The target is a macro domain-containing protein, with this sequence: MYKNQYGLEIHLIKGDITEVEADAIVNAANSYLQHGGGVAYTIVKKGGYVIQKESDEYVEKHGPVPVGEVAVTSAGKLKAKYVIHAVGPRYGIESEDKLESAISKSLLKADELSLTSIALPAISTGIYGYPYEICARVMANVLRNYKPVTLRKVIVCLYSQDAYDVFKEVFDSILKS

The starting antibody Fv, numbered sequentially along its heavy chain (HC) and light chain (LC), is: VH: QVQLVQSGAEVKKPGSSVKVSCKASGGDFEDSGFSWVRQAPGQGLEWMGWIGIFNRKTNYAQKFQGRVIITADESSNTAYMELNSLKSEDTAVYYCAKSEFSDDLEDDGFFEYALTIWGQGTMVTVSS VL: DIVLTQTPLSLPVSLGDQASISCRSSQSFLNFDGGLELHWYLQKPGQSPKLLIYKISNRASGVPDRFSGSGSGTDFTLKISRVEAEDLGVYFCSQNVNIYGITFGAGTKLELK

Modelled complex:
Amino acid sequence: MYKNQYGLEIHLIKGDITEVEADAIVNAANSYLQHGGGVAYTIVKKGGYVIQKESDEYVEKHGPVPVGEVAVTSAGKLKAKYVIHAVGPRYGIESEDKLESAISKSLLKADELSLTSIALPAISTGIYGYPYEICARVMANVLRNYKPVTLRKVIVCLYSQDAYDVFKEVFDSILKS
Amino acid sequence: QVQLVQSGAEVKKPGSSVKVSCKASGGDFEDSGFSWVRQAPGQGLEWMGWIGIFNRKTNYAQKFQGRVIITADESSNTAYMELNSLKSEDTAVYYCAKSEFSDDLEDDGFFEYALTIWGQGTMVTVSS
Amino acid sequence: DIVLTQTPLSLPVSLGDQASISCRSSQSFLNFDGGLELHWYLQKPGQSPKLLIYKISNRASGVPDRFSGSGSGTDFTLKISRVEAEDLGVYFCSQNVNIYGITFGAGTKLELK
Repeated sequence: MYKNQYGLEIHLIKGDITEVEADAIVNAANSYLQHGGGVAYTIVKKGGYVIQKESDEYVEKHGPVPVGEVAVTSAGKLKAKYVIHAVGPRYGIESEDKLESAISKSLLKADELSLTSIALPAISTGIYGYPYEICARVMANVLRNYKPVTLRKVIVCLYSQDAYDVFKEVFDSILKS
Repeated sequence: QVQLVQSGAEVKKPGSSVKVSCKASGGDFEDSGFSWVRQAPGQGLEWMGWIGIFNRKTNYAQKFQGRVIITADESSNTAYMELNSLKSEDTAVYYCAKSEFSDDLEDDGFFEYALTIWGQGTMVTVSS
Repeated sequence: DIVLTQTPLSLPVSLGDQASISCRSSQSFLNFDGGLELHWYLQKPGQSPKLLIYKISNRASGVPDRFSGSGSGTDFTLKISRVEAEDLGVYFCSQNVNIYGITFGAGTKLELK
């Protein structure tokens, strides 16, 4: 467990983010909110069709979600009130500024919704290709400097041991001072 | 082991409709997506559309929009493709094929594996 | 729309030859949110298509190591190091338009000289 200078609790865990209880769960989404694989597939499978339906309604009304931006749906059967769909950058195409934006806007959205807890996966580290070390560093820096309004607890949930080990090393370096 | 068994061959007149069934066995139908692909004699493969059971989404190739209806019945583990207003050019073998999806929670939410399991095909002949 | 152009359309070989089949996409994956979904299928005479290679270079279960896939950007290649009789048939590349839509190349017929 880590704590930033504003008292925000940061918990790093290894597990299935779709089983985590939090006010919001963050999805590593694509711009079209077409949830067909990875964490997004599992979020729709476990949370239910309503998540995909609301995602489609969002894109029909607002267009695709830009890289570095977020959209909100209900969470269906998940142990959360909302899913925050964060669109991360592709490695070598969009800069890590967009990764920083996706992470920080997820936290800002949780505060805007007056939430007390949020669960985050790694973002952009799958087919989008960002190394775990880069995602971990960008995320740790955002979390270190984040001044919460209502948010009290961030749960960073990594699925694989490899991802967890990299995030722990980086988080120990940046957040334990 | 997943298998896809399709309904038998059909002979149809122009202007009529055909509905081909695709029964899945040995897998989790509710967690699946299915494509329909056709092949005219001596020709290549043509994707017609897709249904996601897990997300209740359909998507149709523009060429077939308005003529194709893809449905599923979860109680019988069967996907269906109906093609309306048949023309002689619709004479083809019609395949159903299952999409595999990554459940790796480290993958980004934009991924679909290839068409891993194919049905045996259904010949539809449209002639006067 | 993504168009996949396969070359050659017909590839006559002798058994034991190397074979190389090209698939060129009208769009780079860099402009396509669907990423690296370039796949190869083999349709043997009288059979349904079967998955051969997925995600450019990964062999499907049971596919011999004489098959290899490579490529990036818009240019992709399937190679067979030593053609066997069971490899004859039509090879199709495919690319996802999105996570639900697929386009196929026209096919390359691998046949005996």

All structures and effects on binding described here come from prediction, and none from laboratory measurement.

In the first step, the binder is changed by HC D103S and HC F111V, both in CDR-H3. What follows for predicted binding is probable impairment. HC S103 lies against target Y41 as the aspartate did, while the smaller HC V111 trades the phenylalanine's contact with target I127 for one with G36. Losing that hydrophobic contact may be a cost, but the two effects cannot be separated. The starting design remains the running best.

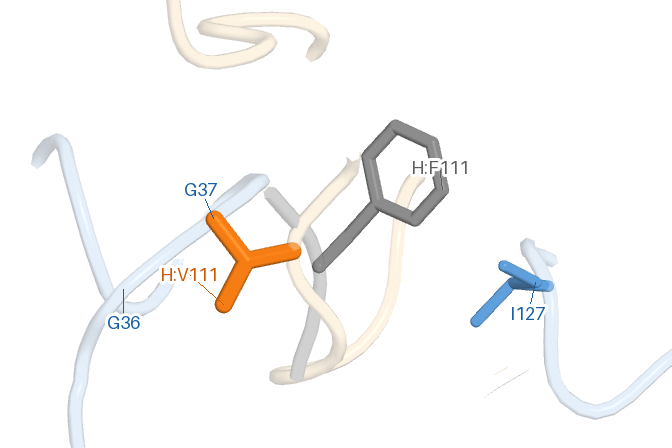
HC F111V near target G36, G37 and I127, with the old side chain in gray, the new one in orange and target residues in blue. The close-ups each come from a single predicted structure, whose polar contacts are dashed; only those that persist from model to model count as bonds in the text.

Next, HC K57T in CDR-H2 is examined. Predicted binding is diminished by it. The lysine forms a salt bridge with D56, on a target helix, whereas the short, neutral threonine only grazes target Q52 and D56. The position appears to need reach and positive charge, and the lysine stays.

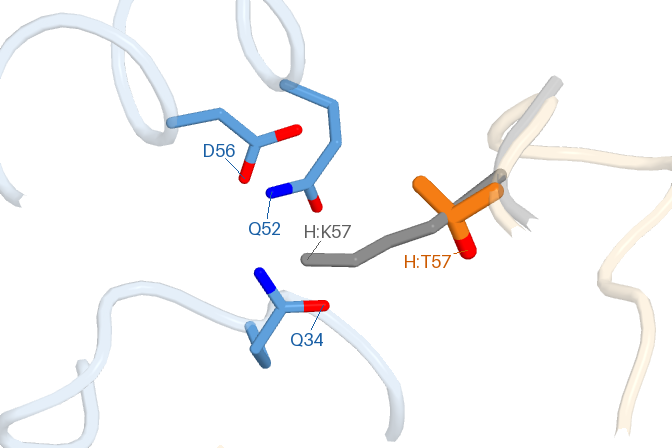
HC K57T with target Q34, Q52 and D56.

With HC N55L, also in CDR-H2, binding rises, per the model. Leucine keeps the asparagine's contact with target Q52, and neighboring HC F54 gains one with target K45. A nonpolar side chain plausibly settles better against this helical surface than an amide with no hydrogen-bond partner on the target. This design becomes the running best.

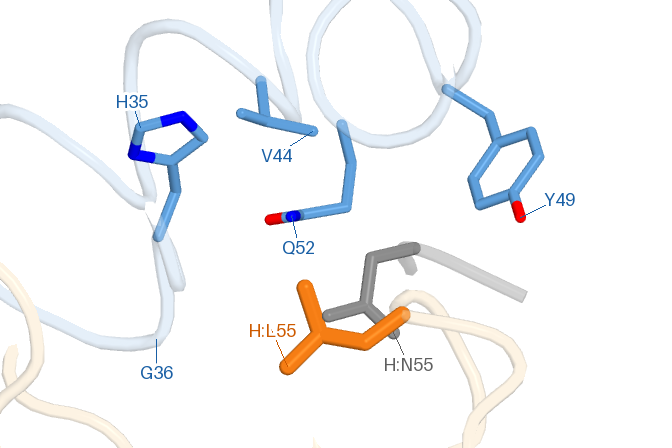
HC N55L with target H35, G36, V44, Y49 and Q52.

The binder is then changed by LC L36Y in CDR-L1, and the predicted result is impairment. The leucine only brushes target I127, and the tyrosine makes no lasting contact with the target. So small a difference in contacts does not explain the decline. The swap is dropped.

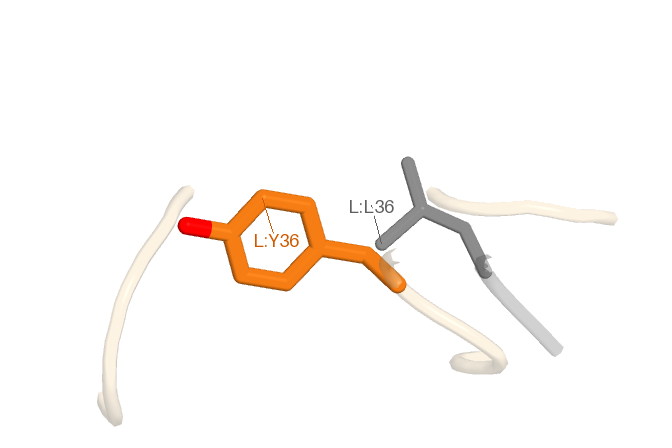
LC L36Y, with no target residue close enough to be drawn.

The next step examines HC D107I in CDR-H3 together with LC Y100S in CDR-L3. Modelled binding is diminished by the pair. HC I107 keeps the main-chain hydrogen bond to target V39 and rests against G38 and I127, but lacks the aspartate's bond to the I127 backbone. Adjacent HC D108 also loses its bond to the target G126 backbone. LC S100 gives up the tyrosine's hydrogen bond and packing with target Q34. Either set of losses could be responsible, and neither swap is kept.

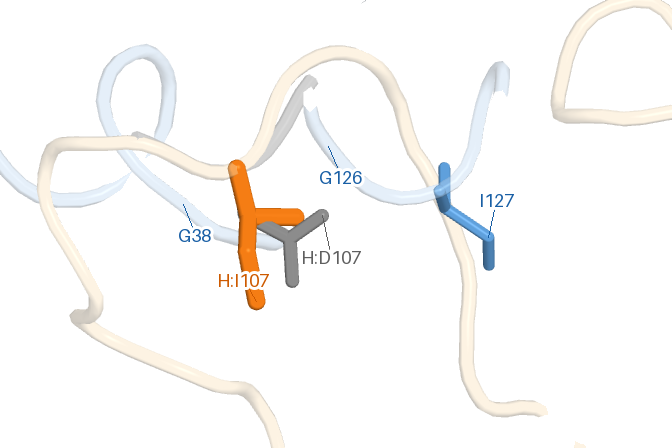
HC D107I with target G38, G126 and I127.

With HC K57H and LC D33L, binding drops, per the model. Histidine contacts target Q34 but does not replace the salt bridge to D56. LC position 33, in CDR-L1, is marginal here, skimming target R90 and Y128 as aspartate and I127 as leucine. Given the earlier threonine result, the missing salt bridge is the likelier cause. The running best stands.

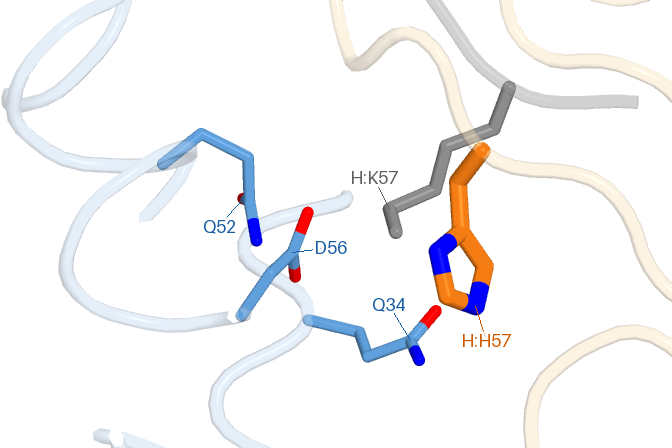
HC K57H with target Q34, Q52 and D56.

The binder is changed by HC E106D in CDR-H3, with no net effect on predicted binding. The shorter acid retains hydrogen bonds to the target Y159 and S160 backbone and to the S160 side chain. It no longer reaches target Y132 or A163, and HC L105 leaves target V39, but its own main chain gains a bond to target T125. Either carboxylate seems to satisfy this loop, and the glutamate is retained.

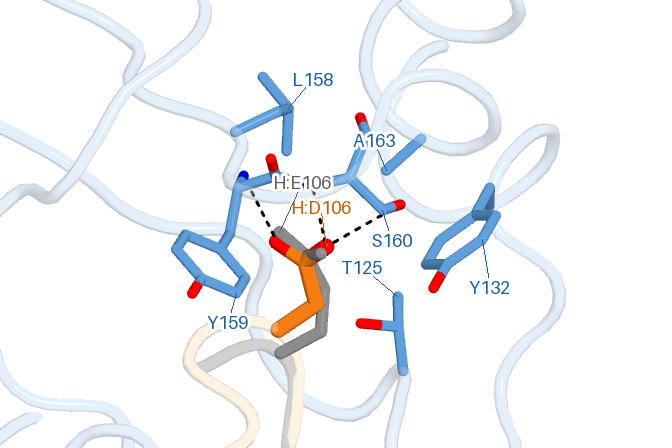
HC E106D with target T125, Y132, L158, Y159, S160 and A163.

Here HC R56L in CDR-H2 is examined with HC F111V. Predicted binding is greatly diminished. The arginine lies against target Y49, while leucine has no stable contact. HC F111, which in the running best only skims target G36 and G37, gives way to a valine touching Q34 and G36. HC L55 gains target V44 and Y49, and HC E106 loses its bond to the target S160 side chain. Arginine is well suited to an aromatic ring and its removal may matter, but HC F111V also featured in the probable decline of the first step. Both swaps are discarded.

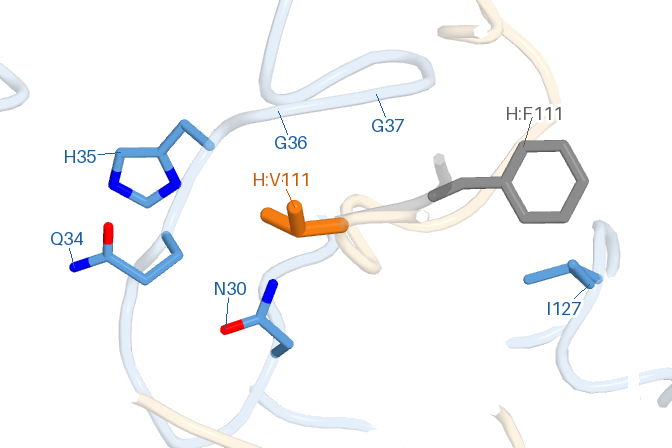
HC F111V with target N30, Q34, H35, G36, G37 and I127.

With HC K57N and HC L105M, binding drops sharply, per the model. Asparagine at HC 57 loses the salt bridge to target D56 and finds no other partner. In CDR-H3, methionine keeps the leucine's contacts with target V39, T42 and Y159 but not D16, and HC E106 again loses its S160 side-chain bond. The broken salt bridge fits the earlier declines, although the methionine's share is unknown. Neither swap is carried forward.

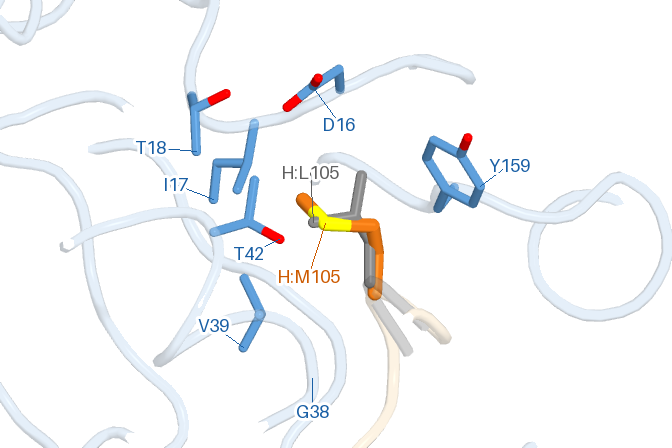
HC L105M with target D16, I17, T18, G38, V39, T42 and Y159.

The binder is changed by HC F54L in CDR-H2 and HC S102D in CDR-H3. What follows for predicted binding is enhancement. Leucine covers the same helical patch as phenylalanine, target Y41, V44 and K45, so an aromatic ring appears unnecessary there. HC D102 keeps the serine's main-chain hydrogen bond to target G38, and HC L55 gains contact with target H35. These nearly unchanged contacts do not show which swap helps. Both enter the running best.

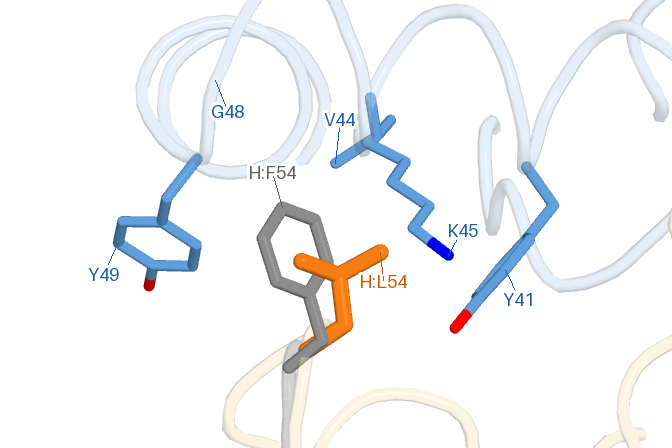
HC F54L with target Y41, V44, K45, G48 and Y49.

Here HC F101P and HC D107S, both in CDR-H3, are examined. Predicted binding is enhanced by them. Proline stays against target Y41, gives up G36 and may stiffen the antibody loop. Serine preserves the main-chain bond to target V39 and adds hydrogen bonds to the backbone of target A122, S124 and T125 and to the T125 side chain. A small hydroxyl plausibly fits this loop better than another carboxylate beside HC D108, though neither swap is tested alone. Elsewhere, HC L55 gains target V44 and LC F32 gains N30, while HC L105 loses V39 and HC G109 loses its bond to N30. The pair joins the running best.

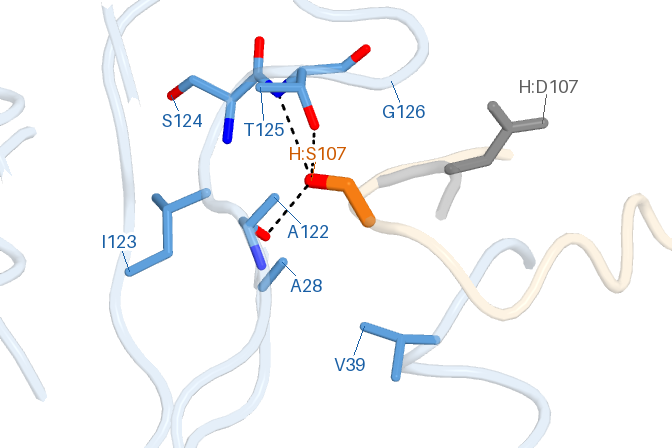
HC D107S with target A28, V39, A122, I123, S124, T125 and G126.

With LC I99F in CDR-L3, binding holds steady, per the model. Phenylalanine keeps the isoleucine's contacts with target Y32 and Q34 and extends to N30, but LC F32 loses its own contact with N30. One contact seems simply to replace another, and the isoleucine stays.

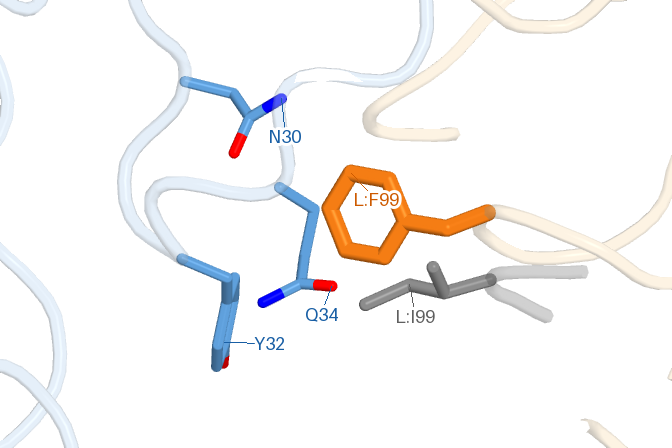
LC I99F with target N30, Y32 and Q34.

The binder is changed by HC L105P and LC D33E, and the predicted result is impairment. Proline retains target Y159 but not the leucine's contacts with D16 and T42. HC D104 also loses its main-chain bond to target V39, and HC S107 its bonds to the A122 and S124 backbone, suggesting that proline distorts CDR-H3. LC E33 hydrogen-bonds to target Y128 and the S31 backbone, where the aspartate had no persistent contact, but any benefit is outweighed. The running best is unchanged.

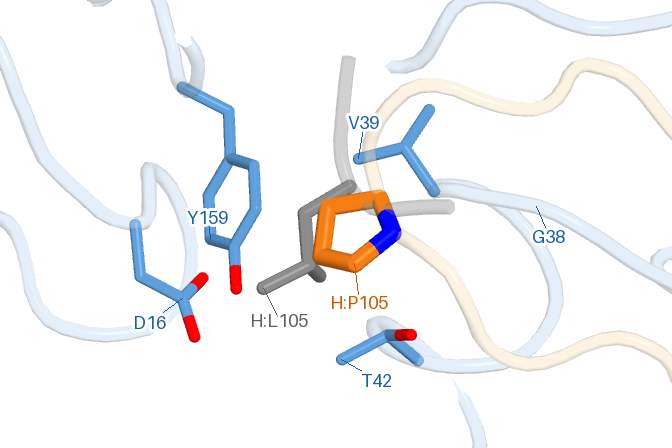
HC L105P with target D16, G38, V39, T42 and Y159.

Here HC K57T is examined with HC D108P in CDR-H3. Modelled binding is diminished by the combination. Threonine forfeits the lysine's salt bridge to target D56, its hydrogen bond to Q34 and its contact with Q52. HC D108 hydrogen-bonds along the target backbone from S124 to Y128, whereas proline offers only nonpolar contact with A28, A29 and Y128. HC S107 also loses its bonds to target A122 and S124. Both swaps may contribute, and neither is kept.

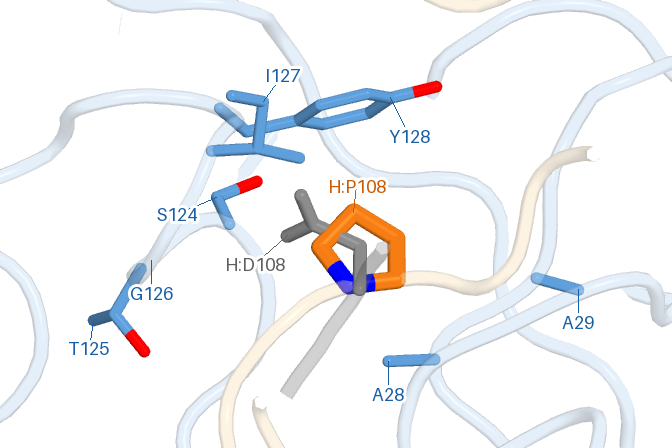
HC D108P with target A28, A29 and S124 through Y128.

With HC D108P alone, binding drops, per the model. Proline sits against target A28, I127 and Y128, but the aspartate's hydrogen bonds vanish, as do those from HC S107 to the backbone of target A122, S124 and T125. This swap is therefore unfavorable on its own. The target loop probably cradles the carboxylate with its backbone amides, a role that proline cannot fill. The aspartate stays.

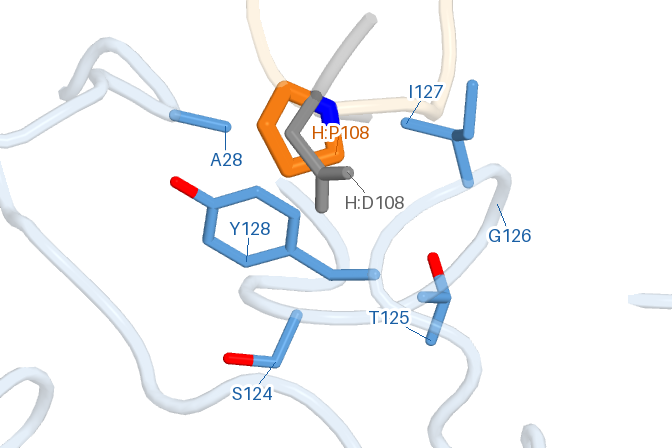
HC D108P with target A28 and S124 through Y128.

The best design overall carries HC F54L, N55L, F101P, S102D and D107S, with the LC unchanged. It is predicted to bind far better than the start, and its interface is modelled with confidence. Its sequence is: VH: QVQLVQSGAEVKKPGSSVKVSCKASGGDFEDSGFSWVRQAPGQGLEWMGWIGILLRKTNYAQKFQGRVIITADESSNTAYMELNSLKSEDTAVYYCAKSEPDDDLESDGFFEYALTIWGQGTMVTVSS VL: DIVLTQTPLSLPVSLGDQASISCRSSQSFLNFDGGLELHWYLQKPGQSPKLLIYKISNRASGVPDRFSGSGSGTDFTLKISRVEAEDLGVYFCSQNVNIYGITFGAGTKLELK

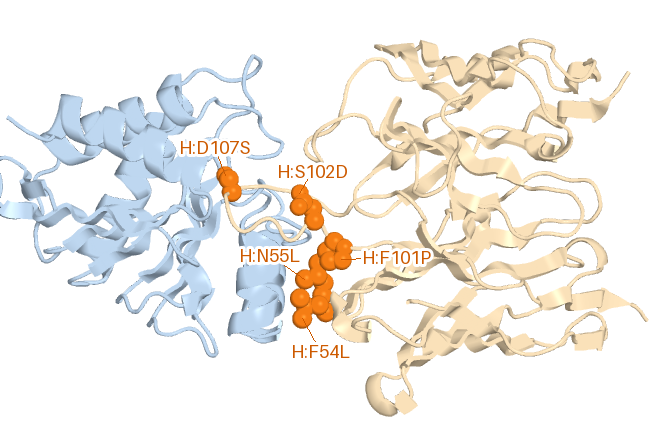
The whole final complex, with the target in pale blue, the binder in pale orange and side chains that differ from the start as orange spheres.

The predictions favor a CDR-H3 that hydrogen-bonds to the target's loop backbones. That means aspartate at HC 108 for target S124 to Y128, a small polar residue such as serine at HC 107, and either acid at HC 106 for target Y159 and S160. Main-chain bonds to target G38 and V39 accompany these, along with leucine at HC 105 against target T42 and Y159. On the target's helices, the predictions favor leucine at HC 55 and lysine at HC 57 for the salt bridge to target D56. Leucine at HC 54, proline at HC 101 and aspartate at HC 102 are supported only as parts of paired swaps. LC 99 accepts either isoleucine or phenylalanine against target Y32 and Q34.

The clearest things to avoid, by these predictions, are removing the HC 57 lysine, placing proline at HC 108 and placing tyrosine at LC 36. Evidence from paired swaps also argues for keeping HC R56, HC L105, HC F111 and LC Y100, and against isoleucine at HC 107.